# Reading a Helical Binder Against a Phage Protein, One Replacement at a Time

The target is a DUF3303 domain-containing protein from the Autographiviridae, a family of bacterial viruses. The sequence modelled may be one domain of it. Everything here, structures and outcomes alike, was computed by a prediction model; nothing has been checked at the bench.

Target sequence: MTRTYQLFLGRNIPTGGVVTDDQFDTFLQHVPFDGFTITDAVGYWKGEPEATKVLTVCTDVDDARVMQTAELYKGMFQQEAVAIQELPAMAFV

The site combines two helical stretches with nearby loops. One stretch carries Q23, D25, T26, Q29 and H30, and runs into a loop with V31, P32 and D34. The other carries Q68, E71, L72, G75 and M76, with Q78 just beyond. It is a mixed surface: greasy around L72 and M76, polar around Q29, and acidic at D25, D34 and E71.

Starting binder sequence: SERERLLREIQRLLEESGDLLRQIREKIRRRRRRAGGGDEDAESADEIRAALREAFDEIYFAALELKRDDVESSRKFIAKMRAIIAKQRAILRQ

The two are predicted to dock like this:
Amino acid sequence: MTRTYQLFLGRNIPTGGVVTDDQFDTFLQHVPFDGFTITDAVGYWKGEPEATKVLTVCTDVDDARVMQTAELYKGMFQQEAVAIQELPAMAFV
Amino acid sequence: SERERLLREIQRLLEESGDLLRQIREKIRRRRRRAGGGDEDAESADEIRAALREAFDEIYFAALELKRDDVESSRKFIAKMRAIIAKQRAILRQ
């Protein structure tokens, strides 16, 4: 059984600065899924806008790699939290 | 400070790991192309992919325990990342 997961990856770093494109690419090299999509978005956290990357992946329900990917991002960029949304599975036609 | 040094070292190790992972993926792609239908090169590429999967699992298990406020968890992550990088380099030498 599969689901769609979206990870909302904010690019503000609490200690100062932003996640650069090169830093984000380093993170992407550690993403373990065979296929995923990255989209650009603007997230609002406590009323402030933040450049955001959304990682979208279809994989097995409760796949531990989803949480593991979020935890790596948190550790790399000192995030307090990463929002994860579970959605119905994609159809591949 | 010690926290700042450890965070910079974590970043450096992840950058090194990311570059090695990119190179391993390129190696797998090249072996697949050369194989065409050749079983030995295809089997070698599959073995490299399996080793890569094991290395990813180790990174993620280490990351679950990494807490940015905790010097000891940072030191443990650094030690694990150095071991993983050594494995990635060994994979590239195959």
């Amino acid at each position: 059984m599969t689901r769609t997961y979206q990870l909302f990856l904010g690019r503000n770093i609490p200690t100062g600065g932003v996640v650069t494109d090169d830093q984000f690419d380093t993170f992407l090299q550690h993403v373990p899924f065979d296929g995923f999509t990255i989209t650009d978005a603007v997230g609002y956290w406590k009323g402030e806008p933040e450049a955001t990357k959304v990682l979208t992946v279809c994989t097995d329900v409760d796949d531990a790699r989803v949480m593991q990917t979020a935890e790596l991002y948190k550790g790399m960029f000192q995030q307090e939290a990463v929002a994860i949304q579970e959605l119905p599975a994609m159809a591949f036609v | 400070s010690e926290r700042e040094r450890l965070l910079r070292e974590i970043q450096r190790l992840l950058e090194e790991s990311g570059d090695l992972l990119r190179q391993i993926r390129e190696k797998i792609r090249r072996r697949r192309r050369r194989a065409g239908g050749g079983d030995e090169d295809a089997e070698s590429a599959d073995e490299i992919r399996a080793a890569l999967r094991e290395a990813f699992d180790e990174i993620y298990f280490a990351a679950l325990e990494l807490k940015r406020d905790d010097v000891e968890s940072s030191r443990k992550f650094i030690a694990k990342m150095r071991a993983i990088i050594a494995k990635q380099r060994a994979i590239l030498r195959q």

This minibinder of 94 residues meets the target with two helices. In the starting model, helix 1 placed L14 against H30 and M76, L21 against H30, and R25 in hydrogen bonds with Q29. Helix 2 placed F56 and I59 against H30, Y60 against Q68, and L64 against E71. R68, in a loop, lay against Q78. This was the first running best.

## Design 1: G18N

Under G18N, the predicted affinity of this binder moved sharply downward, and the starting design stayed the running best. G18 sits on helix 1, where it made only slight contact with the target's Q29 and H30. With N18, the model could no longer place the binder reliably. Glycine has no side chain, so a likely reason is that this close approach leaves little room for one.

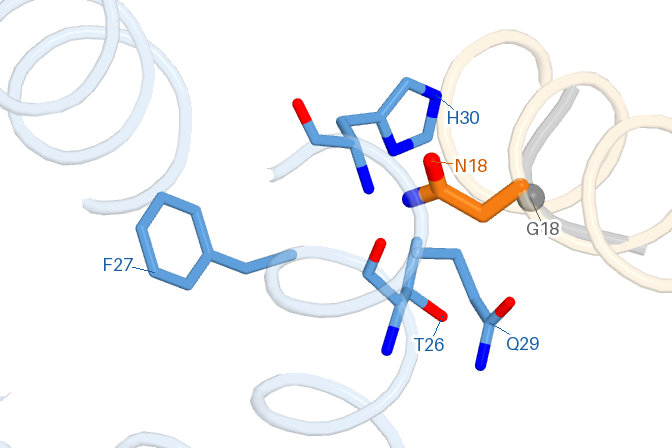
G18N, with the old side chain in gray, the new one in orange and target residues T26, F27, Q29 and H30 in blue; the variant is laid onto the earlier design's pose. Each close-up shows one of several predicted models, with close polar atoms joined by dashes; the text goes by what most predictions agree on, which may be fewer bonds.

## Design 2: G18D, L21F, R25A, L66I

Introduce G18D, L21F, R25A and L66I together and what you got was a large predicted decline in binding. The running best did not change. Before, L21 rested on H30, R25 hydrogen-bonded to Q29 through both its backbone and its side chain, and L66 lightly touched G75. Afterward none of the four had a dependable position. Alanine cannot replace arginine's hydrogen bonds, which may have contributed, but four replacements came at once and the blame cannot be divided.

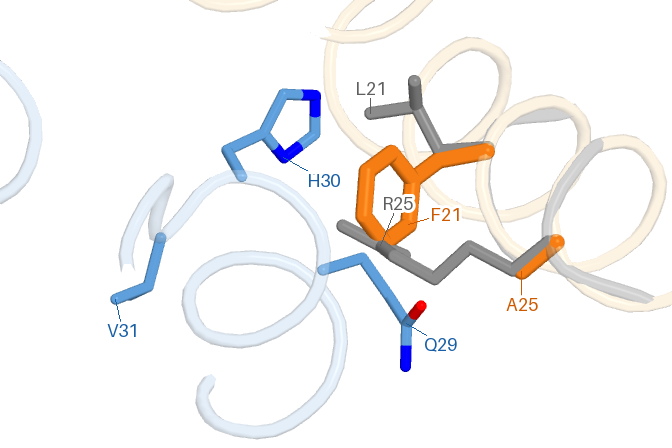
L21F and R25A beside target residues Q29, H30 and V31, with the variant laid onto the earlier design's pose.

## Design 3: E15D, L21F, I59V, F61W

Scored E15D, L21F, I59V and F61W. Verdict: neutral, as predicted, so the starting design was kept. D15 gained a hydrogen bond to T26, which E15 had only grazed. F21 and V59 both still lay against H30, as L21 and I59 had. Position 61 had no steady target contact before or after. The likely reason for so little change is that the nonpolar contacts with H30 were replaced like for like.

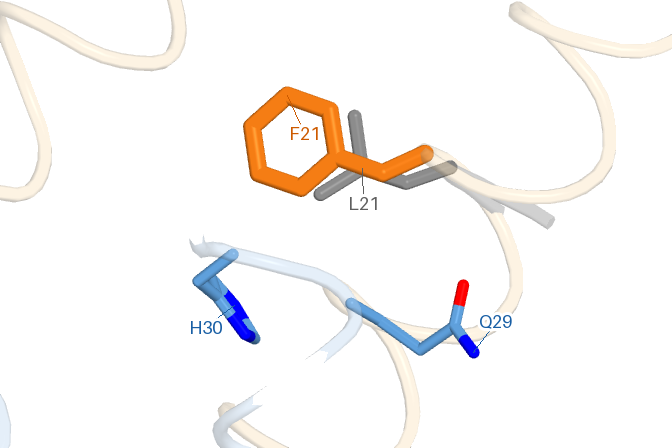
L21F beside target residues Q29 and H30.

## Design 4: Q11S, S17L, G18N, R68Q

The variant with Q11S, S17L, G18N and R68Q probably binds about as strongly as the starting design, which remained the running best. Here the model shifted the binder into a different pose. S17 lost its hydrogen bond to H30 when it became leucine. N18 now hydrogen-bonded to E71, including its backbone, and lay against K74. S11 met Q68, while Q68 of the binder left the target's Q78 for H30, P32 and the target's own Q68. New polar contacts may have offset those lost, though the changed pose makes any single replacement hard to judge.

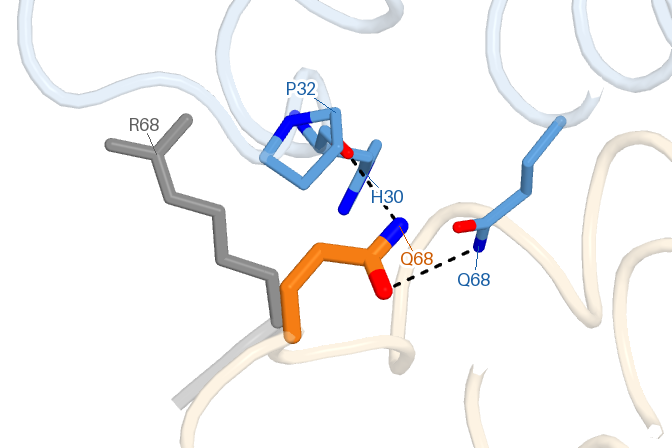
R68Q beside target residues H30, P32 and Q68, with the old binder laid onto the new pose.

## Design 5: L14V

Under L14V, the predicted affinity moved downward by a large margin, and the replacement was dropped. L14, on helix 1, had lain against both H30 and M76. With V14, no trustworthy placement emerged. Valine is nonpolar too, but smaller, so the probable problem is lost nonpolar surface. It was a single replacement, which makes the lesson about position 14 fairly direct.

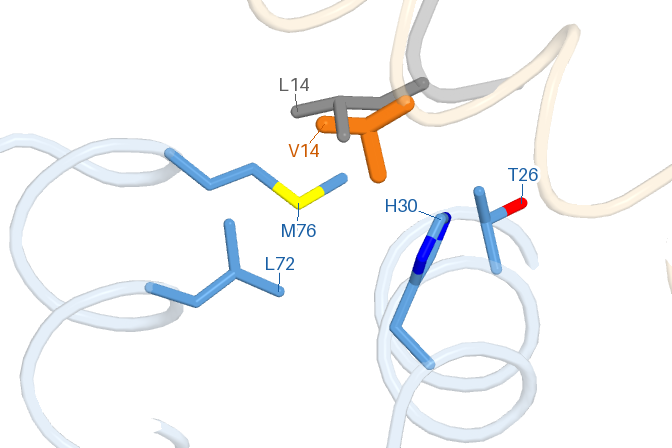
L14V beside target residues T26, H30, L72 and M76.

## Design 6: A63F

Introduce A63F and what you got was a predicted improvement in binding, and this design became the running best. A63, on helix 2, had only brushed L72. F63 lay against L72, G75 and M76. Contacts elsewhere moved as well: L21, R22 and R25 now packed against Q29, while F56 and I59 lost their firm contact with H30, and L64 its contact with E71. The gain plausibly comes from a large aromatic side chain covering the greasy patch that alanine was too small to fill.

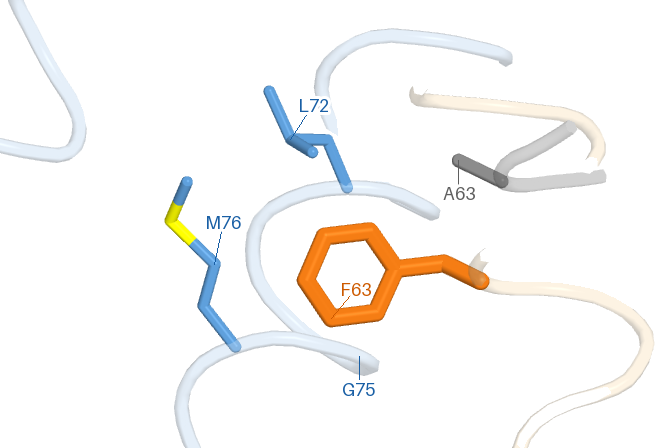
A63F beside target residues L72, G75 and M76.

## Design 7: E15F, R22H, R25Y, I59H

Scored E15F, R22H, R25Y and I59H on top of A63F. Verdict: a large predicted loss, with A63F still the running best. In that design R22 formed a salt bridge with D25, R25 hydrogen-bonded to Q29 and to the backbone of V31, and E15 and I59 made light contacts. None of the four new side chains could be placed with confidence. Tyrosine lacks arginine's positive charge, and histidine is a weaker partner for an acid than arginine, so lost polar contacts may be part of it. The set does not say which replacement did the harm.

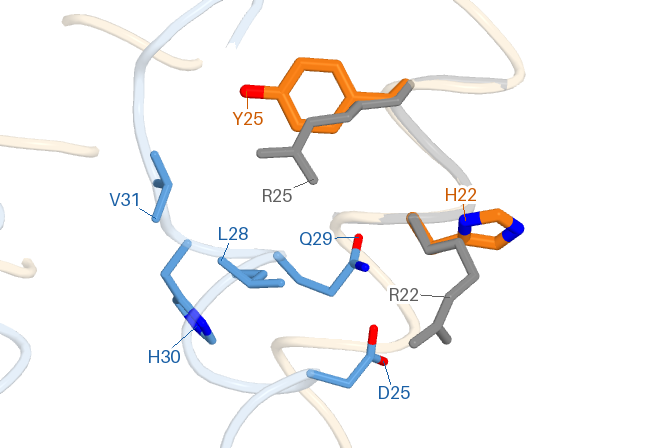
R25Y and R22H beside target residues D25, L28, Q29, H30 and V31, with the variant laid onto the earlier design's pose.

## Design 8: I59H

The I59H variant probably binds far less strongly, and it was not carried forward. This tested one member of the previous set alone. I59, on helix 2, touched H30 and L72 only lightly in the running best, yet with H59 the model lost any reliable placement. Histidine is more polar than isoleucine, which would suit a nonpolar spot poorly. Valine, nonpolar like isoleucine, had been tolerated here in company with other replacements.

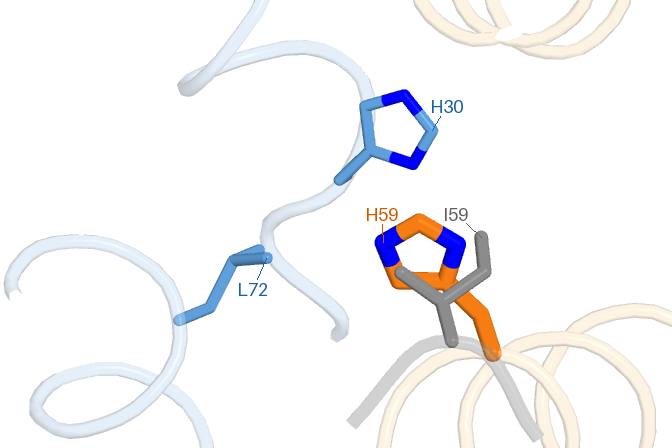
I59H beside target residues H30 and L72.

## Design 9: E15Q

Under E15Q, the predicted affinity did not move, and the running best stood. E15, on helix 1, only grazed T26, and Q15 did the same. Removing its negative charge seems to have mattered little, probably because no positively charged target residue was in contact with it. Across the interface, the binder's R53 no longer sat close to the target's R65, a shift that brought no predicted benefit of its own.

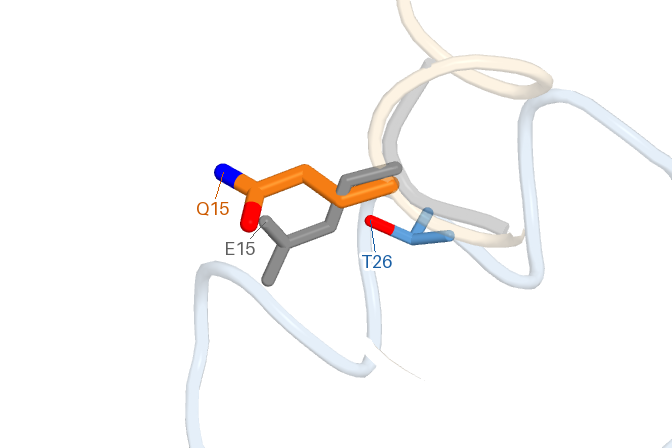
E15Q beside target residue T26.

## Design 10: R53N

Introduce R53N and what you got was a predicted improvement in binding. It joined A63F in the new running best. R53, on helix 2, had sat near the target's R65, positive beside positive. N53 only skimmed R65. I59 regained its contact with H30, while L21 gave up its contact with Q29. Relief from like-charge repulsion is a reasonable explanation, though a tentative one, since the previous variant also lost that clash without gaining.

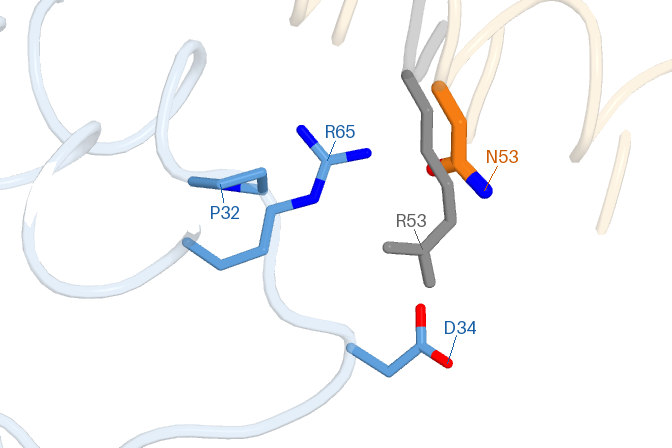
R53N beside target residues P32, D34 and R65.

## Design 11: G18H

Scored G18H. Verdict: a large predicted loss, and the running best was unchanged. G18 was still lightly touching Q29 and H30, and H18 left the model without a dependable pose. Histidine is far bulkier than glycine, so the likely cause is again a shortage of space. This position had now refused asparagine and histidine as single replacements.

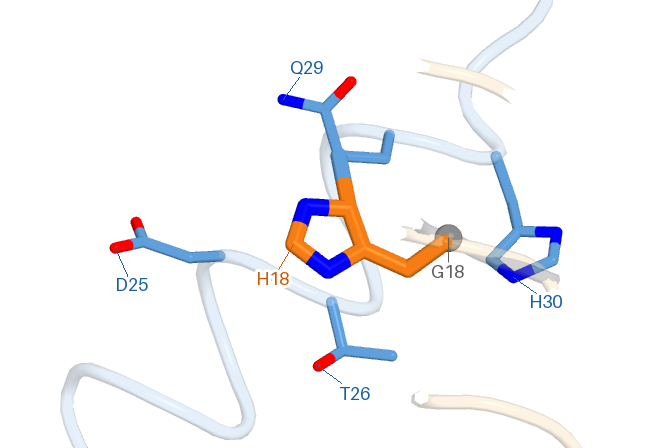
G18H beside target residues D25, T26, Q29 and H30.

## Design 12: Q11F, R25Q, F56Q, R68E

The variant with Q11F, R25Q, F56Q and R68E probably binds far less strongly, so none of the four was kept. The binder settled into a different pose. F11 found Q68 and L72, but Q25 lost arginine's hydrogen bonds to Q29 and merely grazed P14 and T15. F56 had covered H30, V31 and P32; Q56 lay against Q78 instead. E68 exchanged its contacts with G75 and Q78 for a hydrogen bond to H30. Giving up arginine's charge at 25 and nonpolar cover at 56 may both have hurt, but their shares cannot be separated.

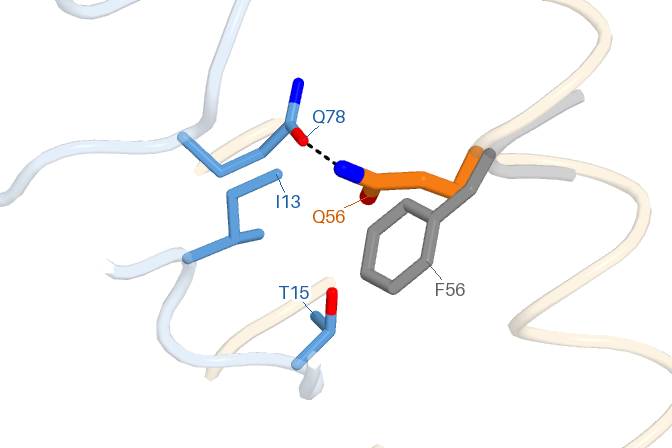
F56Q beside target residues I13, T15 and Q78, with the old binder laid onto the new pose.

## Design 13: F56M

Under F56M, the predicted affinity moved downward, plainly but without the collapse seen elsewhere. The running best kept its phenylalanine. F56 had rested on H30, V31 and P32; M56 kept H30 and P32 and lost V31. Methionine is also nonpolar, so polarity is no explanation, and one missing contact is thin evidence for the size of the drop. The contacts do not settle this one.

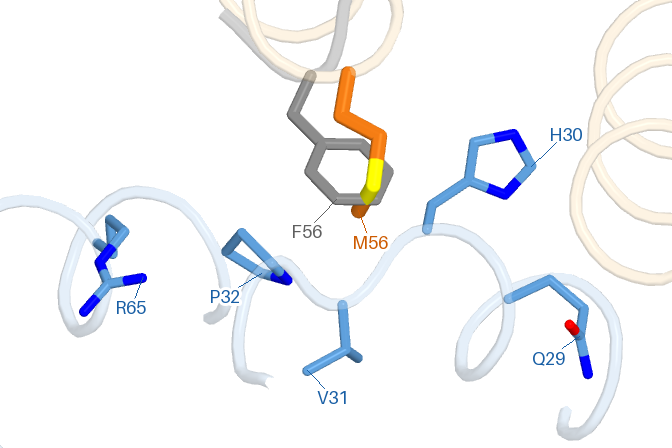
F56M beside target residues Q29, H30, V31, P32 and R65.

## Design 14: Q11M

Introduce Q11M and what you got was no predicted shift in binding, so the running best stayed in place. Q11, near the start of helix 1, had only grazed Q23, whereas M11 lay firmly against it. The extra contact bought nothing measurable in the prediction. One possible reason is that a nonpolar side chain gains little from a polar glutamine.

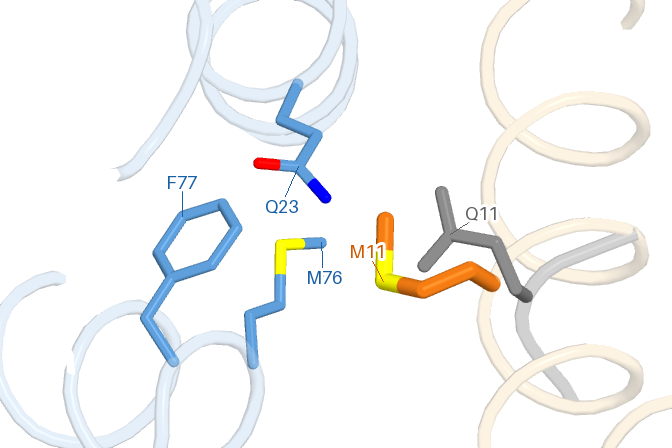
Q11M beside target residues Q23, M76 and F77.

## Design 15: R25H

Scored R25H. Verdict: a large predicted loss, and R25 remained. In the running best, R25 hydrogen-bonded to the side chain and backbone of Q29 and also packed against it. H25 had no reliable placement. Histidine is shorter and usually uncharged, so it probably could not stand in for arginine. Because this was a single replacement, it ties the loss to position 25 more firmly than the earlier sets did.

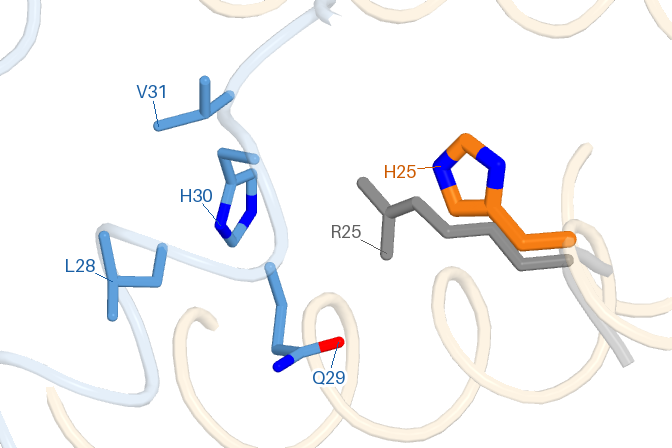
R25H beside target residues L28, Q29, H30 and V31.

## Design 16: E15Q, L21F, R25F, Y60F

The variant with E15Q, L21F, R25F and Y60F probably binds far less strongly, and the running best held. All four residues lost a confident placement. Before, L21 lay against H30, R25 held Q29, and Y60 covered Q68 and E71. E15Q had been neutral alone, and L21F had been tolerated in an earlier set. Phenylalanine cannot form arginine's side-chain hydrogen bonds, so R25F is a fair suspect, but Y60F was never tested apart.

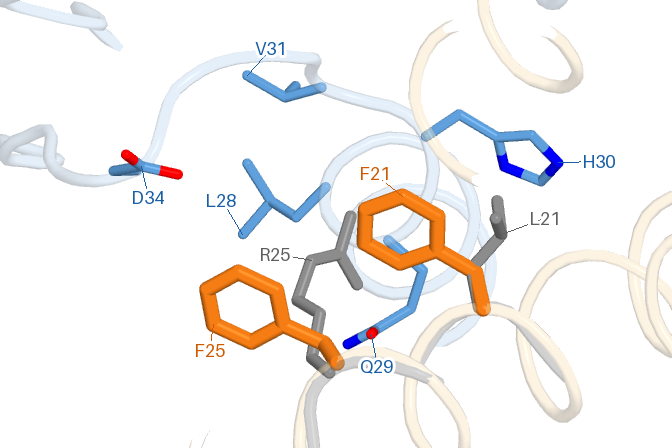
R25F and L21F beside target residues L28, Q29, H30, V31 and D34, with the variant laid onto the earlier design's pose.

## Design 17: R22K, R49K, F56L, D57Y

Under R22K, R49K, F56L and D57Y, the predicted affinity moved upward, and all four entered the running best. K22 formed a salt bridge with D25 and packed against Q29, which R22 had only brushed. K49 kept the salt bridge to D34. L56 held H30 and P32 but not V31, the same contacts that methionine had kept. Y57 gave up D57's salt bridge with R65 for a light touch on Q68. Keeping positive charge opposite D25 and D34 probably helped the set hold together; the gain itself belongs to no single replacement.

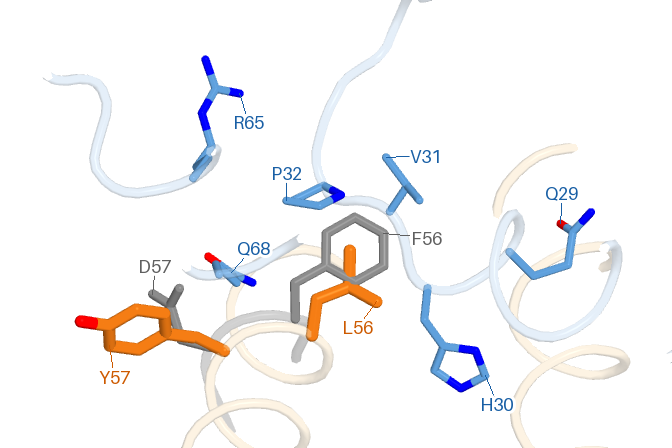
F56L and D57Y beside target residues Q29, H30, V31, P32, R65 and Q68.

## Design 18: Q11N

Introduce Q11N and what you got was no predicted shift in binding, so the running best was left alone. Q11 had only skimmed Q23, and the shorter N11 made no steady contact at all. The likely reason is simple: there was little contact to lose.

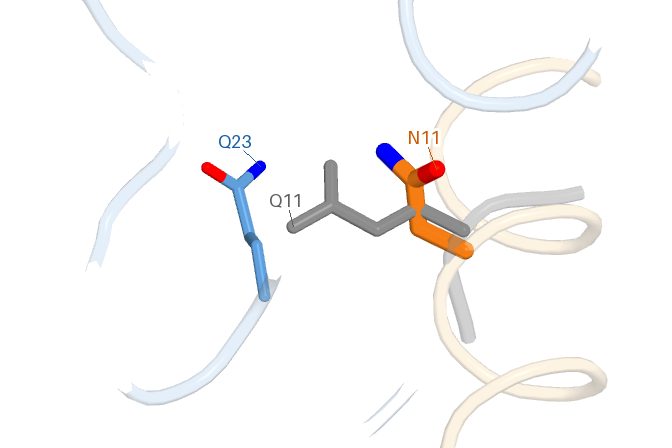
Q11N beside target residue Q23.

## The design that came out on top

The overall best was the design carrying A63F, R53N, R22K, R49K, F56L and D57Y. It was predicted to bind far better than the starting design, with a confidently modelled interface.

Final binder sequence: SERERLLREIQRLLEESGDLLKQIREKIRRRRRRAGGGDEDAESADEIKAALNEALYEIYFAFLELKRDDVESSRKFIAKMRAIIAKQRAILRQ

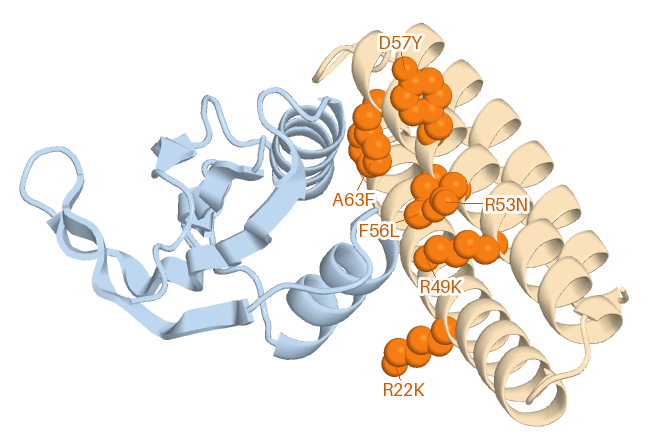
The whole final complex, with the target in pale blue, the binder in pale orange and the side chains that differ from the start as orange spheres.

## What this target wants from a binder

The predictions favor a nonpolar core facing H30, L72 and M76. Position 14 wants leucine; even valine was too much of a cut. Position 63 wants a large aromatic side chain, and phenylalanine beat alanine there. Position 59 wants a nonpolar side chain: histidine failed alone, while valine passed within a set. Position 56 is less clear. Methionine fell short of phenylalanine, yet leucine arrived in a set that improved, so nonpolar character alone does not predict the result.

Around that core, charge and hydrogen bonding matter. Arginine at 25 is the firmest polar requirement: histidine failed alone, and alanine, tyrosine, glutamine and phenylalanine all appeared in failing sets. Positive side chains at 22 and 49 suit D25 and D34, and lysine served at both, though only as part of a set. Near R65, the predictions favor avoiding another positive charge at 53.

Position 18 is best left as glycine. Asparagine and histidine each failed alone, and asparagine was tolerated only when the whole pose changed. Positions 11 and 15 are forgiving of modest replacements and offer little to gain. For the next design against this site, the predictions favor keeping L14, G18 and R25, filling the patch by L72 and M76, and testing F56L and D57Y separately.